# Nanobody mutations at the surface of TusB

The target was TusB from Desulfovibrio, a protein annotated as a tRNA 5-methylaminomethyl-2-thiouridine synthase; the chain used may represent one domain of it.

Target sequence: MLFLLHTSRTEGLEELRILGGDEDKAVLLVGDAVYLGLPGQVDVFETLGVDAVFAARDAVSVRGVVPAEAVAVLGYDGMAKLILDDHDQVISL

Starting nanobody (VHH): QVQLQESGGGLVQAGGSLRLSCAASGSVSNYDVRGWYRQAPGKQREFVAISHLSYTRYAGSVKGRFTISRDNAKNTVYLQMNSLEPEDTAVYYCNVDTRSADYWGQGTQVTVSA

Predicted complex (target, then binder):
């Protein structure tokens, strides 16, 4: 299950646990959500049972964000493979 | 700067197996994303498999037949391809997504005969 996050707000993040249940979860951070990938912020995803955190390269670059080391930074083609090629479950929050 | 070299391609009969390797050189990190893609003649390049840390994901058409793995000490990623079908015939490319840029190998041909 893939969750697309668009903002740095944390109010909606408990829905990740509810919607994902016990399934493997990944998060793709786009736009302002890339701030959630910073050291000290990213730990929230572990508590929500997220197995992988990805961030959009253009979003981190233009904002000057340096994500935590374990956050994978993806270019255009890499994001497409998460969103389009598996189509398993993609949820925008 | 990263350079990628695929190997292990070849001709195999349907039902057979191949193991592809992709050695990375240059500035790569264990946190960089590794992937396999393929392109058949007349078709667009399509996703096969991705590996990030312990997280792996496969295209539906290869799930259960293909396995991505890696050896971080050798900066090498593998694709074990079992139960091969003629539809798996393609040039296979490895890919590394780093924080600054995406890198691609030159490809290795896999041909599966009926």
């Amino acid at each position: 299950m893939l969750f697309l996050l668009h903002t740095s707000r944390t109010e909606g993040l408990e829905e990740l646990r509810i919607l994902g249940g016990d399934e493997d979860k990944a998060v793709l951070l786009v736009g302002d959500a890339v701030y959630l990938g910073l050291p000290g912020q990213v730990d929230v995803f572990e508590t929500l049972g997220v197995d992988a955190v990805f961030a959009a390269r253009d979003a981190v670059s233009v904002r000057g964000v340096v994500p935590a080391e374990a956050v994978a930074v993806l270019g255009y083609d890499g994001m497409a493979k998460l969103i389009l090629d598996d189509h398993d479950q993609v949820i925008s929050l | 700067q990263v350079q990628l070299q695929e190997s292990g391609g070849g001709l195999v009969q349907a039902g057979g197996s191949l193991r592809l390797s992709c050695a990375a050189s240059g500035s790569v990190s264990n946190y960089d994303v590794r992937g396999w893609y393929r392109q058949a003649p007349g078709k667009q390049r399509e996703f096969v498999a991705i590996s990030h840390l312990s997280y792996t994901r496969y295209a539906g058409s290869v799930k259960g037949r293909f396995t991505i793995s890696r050896d971080n000490a050798k900066n090498t990623v593998y694709l074990q391809m079992n139960s091969l079908e003629p539809e798996d015939t393609a040039v296979y490319y490895c890919n590394v997504d780093t924080r600054s840029a995406d890198y691609w190998g030159q490809g290795t041909q896999v041909t599966v005969s009926a």

The site on TusB combined strands bearing A26, A52, F54 and L74, helices bearing R57, K81 and D86, and neighbouring loops. Residues are numbered sequentially along each chain, without an antibody numbering scheme. All structures and outcomes reported here were computed, and none has been verified by experiment. Each mutant was built on the best design so far, initially the starting nanobody, and compared with it.

## The CDR3 loop and the target's charged residues

The mutant S54T/D97E/D102N left predicted affinity about level and was not carried forward. In CDR3, binder D97 had formed a salt bridge with target K81, and D102 another with target R57. The longer E97 paired with target R57 instead and hydrogen-bonded to the G75 backbone, while N102 lost steady contact. Binder position 54, in CDR2, had no lasting contact in either form.

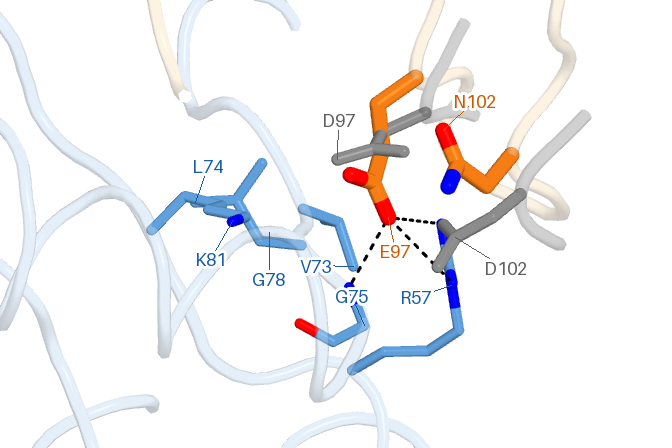
D97E/D102N near target R57, G75 and K81, with old side chains in gray, new ones in orange and target residues in blue. In every panel, a dashed line is a polar contact in that particular model; some don't hold up in repeat predictions, and the text doesn't count them.

D97S/D102G came out behind in the prediction, and could not be placed reliably on the target. Both CDR3 carboxylates were gone, which suggested that this basic patch favoured at least one acidic partner.

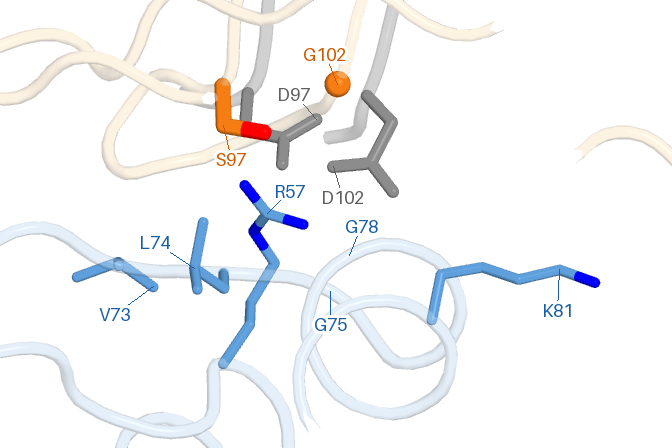
D97S/D102G near target R57, L74 and K81.

## The CDR1 and CDR2 loops and the target's strands

With H52W/Y55F, computed binding fell sharply and no dependable complex emerged. Binder H52 had rested against target F54 and A72 and hydrogen-bonded to the A70 backbone, while Y55 covered target A26, A52 and F54. Tryptophan may have been too bulky, although the loss of the tyrosine hydroxyl could also have contributed.

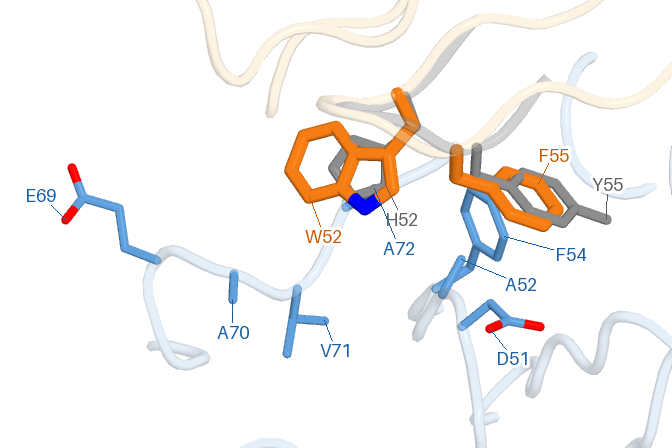
H52W/Y55F near target A52, F54, A70 and A72.

V33I/I50V was a poorer predicted binder. In CDR1, I33 extended the valine's contact with target L74 to F54 and A72, but in CDR2 the shorter V50 only grazed target K81, against which isoleucine had packed. Binder D97 also left L74. These losses may have outweighed the added hydrophobic contact.

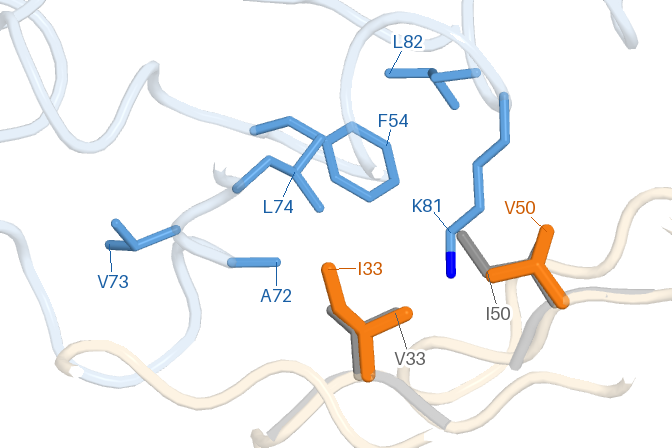
V33I/I50V near target F54, A72, L74 and K81.

Predicted affinity was lower for Y55L/R57K. Binder L55 still met target A52 and F54 but lacked the tyrosine's reach to A26. Binder K57 kept the arginine's salt bridge to target D86 and now lay against L82. Preserving charge and hydrophobic character was apparently not enough.

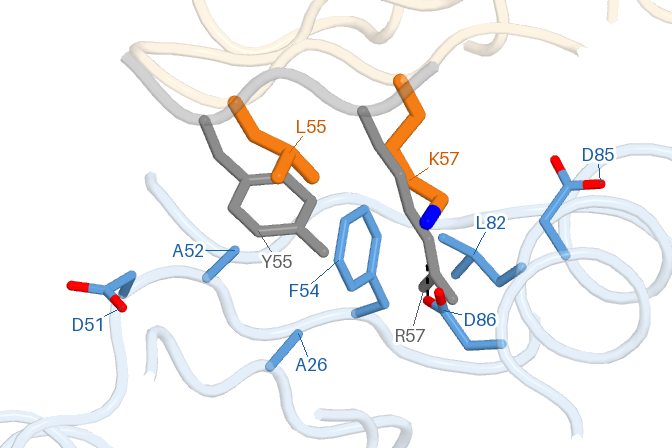
Y55L/R57K near target A26, F54, L82 and D86.

Y31H/Y55A also came out behind in the prediction, with its position on the target uncertain. Binder Y31, in CDR1, had lain against target E69 and A70. A smaller ring there and only a methyl group at position 55 probably left too little surface for packing.

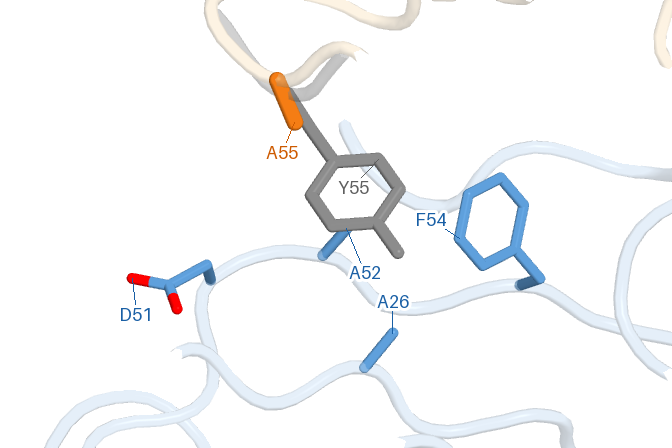
Y55A, laid onto the earlier design's pose, near target A26, A52 and F54.

## The central strands and their polar borders

D97E/R99V/S100R was a much poorer predicted binder and had no reliable placement. Binder R99 had hydrogen-bonded to the backbone of target P67, A68, E69 and V71, which a valine side chain cannot do. Binder S100 had only brushed target R57, so arginine there may also have brought like charges together.

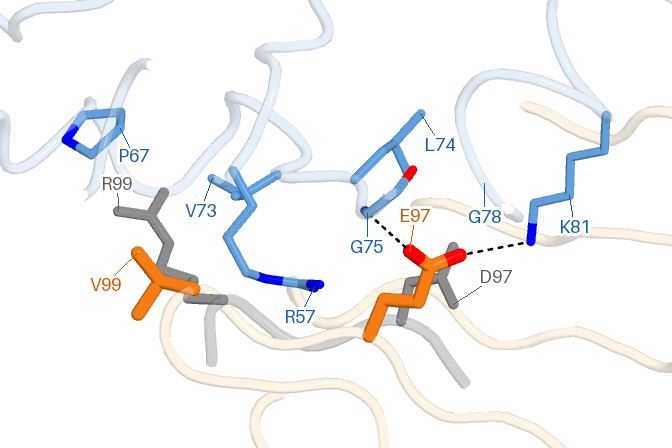
R99V and D97E near target R57, P67, V73 and K81.

V33L/S54T/D97E came out ahead in the prediction and became the best design so far. Binder L33 reached target F54 as well as L74, and E97 formed salt bridges with both target R57 and K81, where aspartate had reached only K81. T54 remained out of steady contact, while binder F47 and I50 moved from target K81 to D86. The longer side chains plausibly spanned the site better, but no mutation was tested alone.

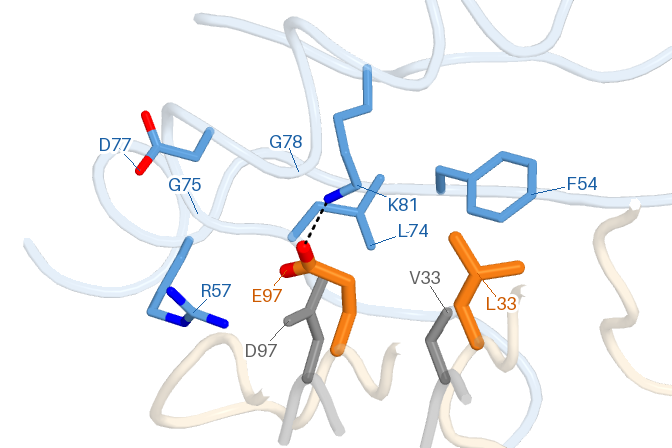
D97E and V33L near target F54, R57, L74 and K81.

On this new background, Y31S/Y55K lowered computed binding greatly and yielded no trustworthy complex. Binder Y55 had by now spread over target D24, A26, D51, A52 and F54 and hydrogen-bonded to H87, while Y31 still lay on E69 and A70. Despite the nearby acids, lysine and serine seemed poor substitutes for the broad rings.

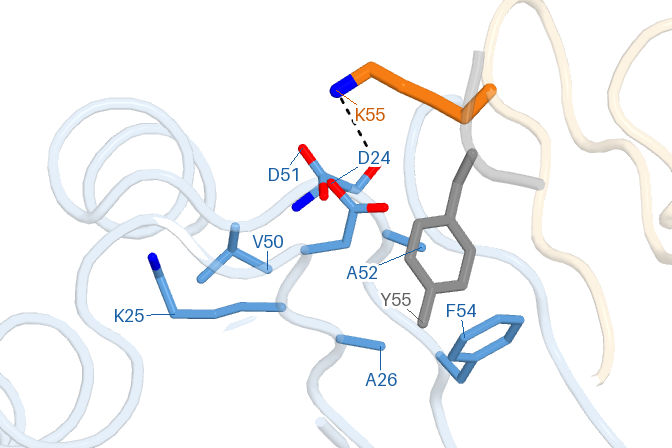
Y55K near target D24, A26, D51 and F54.

Predicted affinity went down with I50R/T56Y, both in CDR2. Binder R50 kept the isoleucine's packing on target D86, added a salt bridge to it and touched K81; position 56 had no steady contact before or after. Elsewhere, binder H52 left target A52, Y55 left D51, and binder R57 lost its hydrogen bond to the D86 backbone. The new ion pair may have unsettled the rest of the loop.

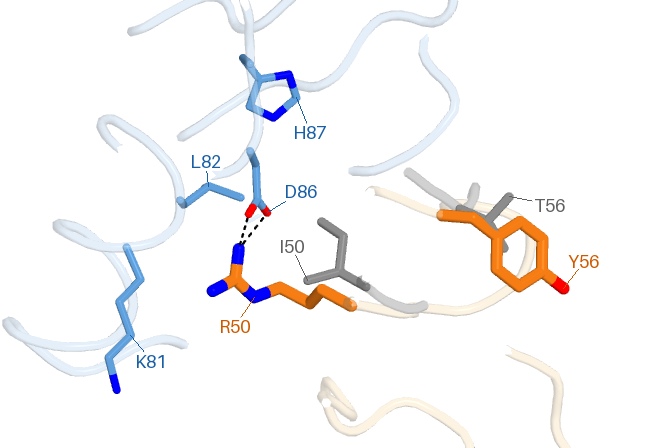
I50R/T56Y near target K81, D86 and H87.

Y31N/Y55L came out far behind in the prediction, without a well-defined pose. It removed the same binder tyrosines from the target's E69 loop and strands. Leucine offered neither a flat ring nor a hydroxyl for target H87, and asparagine probably covered less of A70.

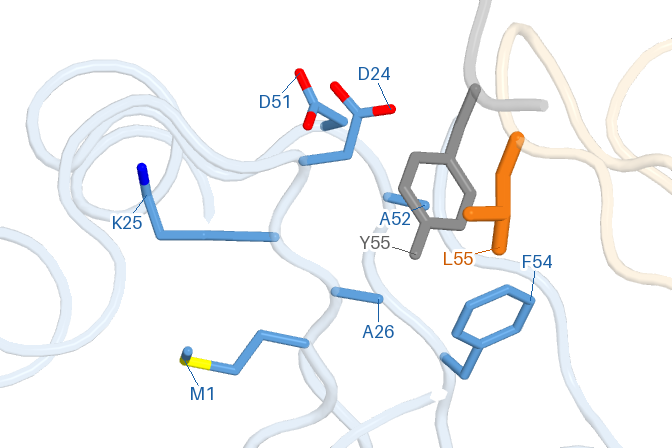
Y55L near target D24, A26, A52 and F54.

## The helix around K81 and the flanking loops

Computed binding went up with A101I/D102N, which became the best design so far. Binder D102 had come to lie near the like-charged target D77, and neutral N102 only lightly touched D77, G78 and K81. A101 had grazed target R57, whereas I101 made no steady contact. Binder Y37 gained a hydrogen bond to K81 and N95 packed against it, while E97 exchanged its salt bridges for a hydrogen bond to the G75 backbone and L33 left L74. Relief of repulsion was a plausible cause, although D102N had brought no gain as part of S54T/D97E/D102N, and A101I may have contributed.

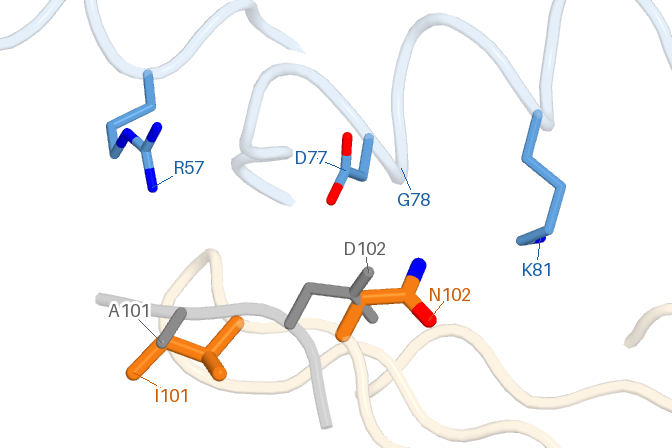
D102N and A101I near target R57, D77 and K81.

Against this design, predicted affinity was far lower for L33V/L53F/S100T. Binder V33 touched target F54 and L74, and F53 lay on A70 as leucine had. S100, however, had hydrogen-bonded to target R57 and the V73 backbone, whereas the branched T100 hardly reached R57. The nanobody shifted, and its framework residues Y37 and F47 lost their contacts with D86. Which mutation caused the shift was unclear.

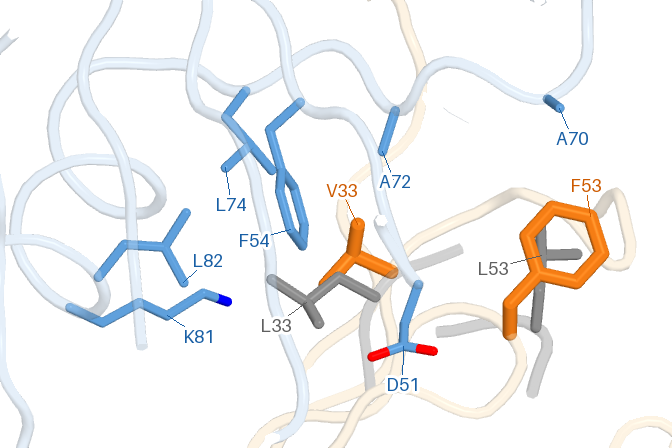
L33V and L53F near target F54, A70 and L74.

N95I/N102E reduced computed binding substantially. Binder E102 formed a salt bridge with target K81, but I95 lost the asparagine's contact with that lysine, and Y37 lost its hydrogen bond to it. The salt bridge apparently could not compensate, perhaps because it also returned a negative charge to the vicinity of target D77.

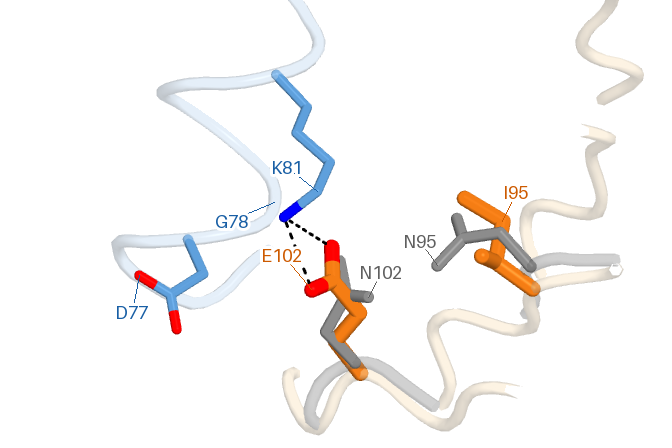
N95I/N102E near target D77, G78 and K81.

L33V/R57S was a much poorer predicted binder. Binder R57 had hydrogen-bonded to the target D86 backbone, lain against H87 and paired with D88; the short, neutral serine made only a hydrogen bond to D86. V33 barely met target F54, which leucine had packed against. The pose moved, taking binder Y37, F47 and I50 off D86, and new CDR3 bonds to target R57 did not appear to offset this.

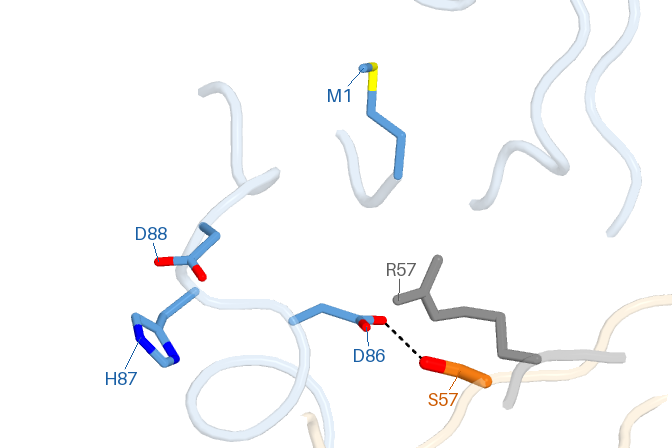
R57S near target D86, H87 and D88.

For Y55L/N95K/S100D, predicted affinity dropped steeply and the docking was uncertain. Besides losing the tyrosine's coverage of the target strands, the mutant put lysine where binder N95 had met target K81, inviting repulsion. Aspartate might have suited target R57, but could not donate a side-chain hydrogen bond to the V73 backbone as serine could.

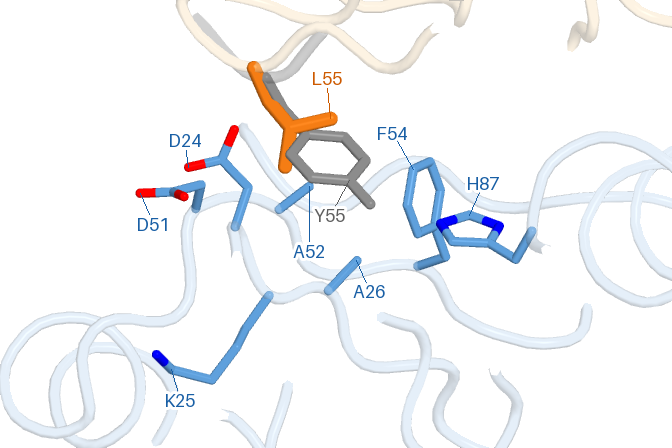
Y55L, laid onto the earlier design's pose, near target A26, D51 and H87.

Y31F/H52A came out far behind in the prediction. Binder F31 still packed on target E69 and A70 but lacked the hydroxyl that had bonded to E69. Binder A52 retained contact with target F54 but lost the histidine's packing on target A52 and its bond to the A70 backbone. Binder Y37 also lost its hydrogen bonds to K81 and D86. The polar groups on these rings probably helped to position the nanobody.

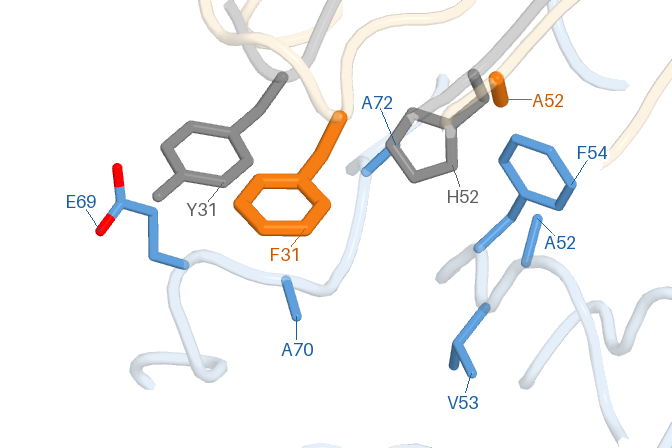
Y31F/H52A near target A52, F54, E69 and A70.

## The interface as a whole

The best design overall carried V33L/S54T/D97E/A101I/D102N. Its predicted affinity was far higher than that of the starting nanobody, and its interface was modelled with confidence.

Final sequence: QVQLQESGGGLVQAGGSLRLSCAASGSVSNYDLRGWYRQAPGKQREFVAISHLTYTRYAGSVKGRFTISRDNAKNTVYLQMNSLEPEDTAVYYCNVETRSINYWGQGTQVTVSA

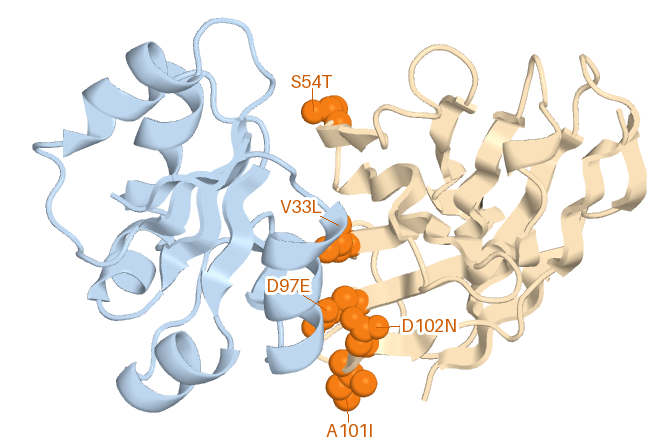
The final complex, with the target in pale blue, the binder in pale orange and the side chains that differ from the start as orange spheres.

Because mutations were always combined, preferences at single positions remained inferences. Over the target's strands and E69 loop, the predictions favoured rings able to hydrogen-bond, namely binder Y31, H52 and Y55, with L33 against target F54. The acidic edge at target D86 and D88 was best matched by the long, basic binder R57, with F47 and I50 packing on D86. Target K81 was held by binder Y37, N95 and framework W104. In CDR3, the predictions favoured glutamate at 97 beside target L74 and G75, serine at 100 beside target R57 and V73, and a neutral residue at 102 near target D77.

The changes to avoid, on these predictions, were replacing the rings at binder positions 31, 52 and 55, shortening I50 or R57, substituting N95, R99 or S100, and removing both CDR3 acids together. New salt bridges were not favoured when they came at the expense of the surrounding packing and hydrogen bonds.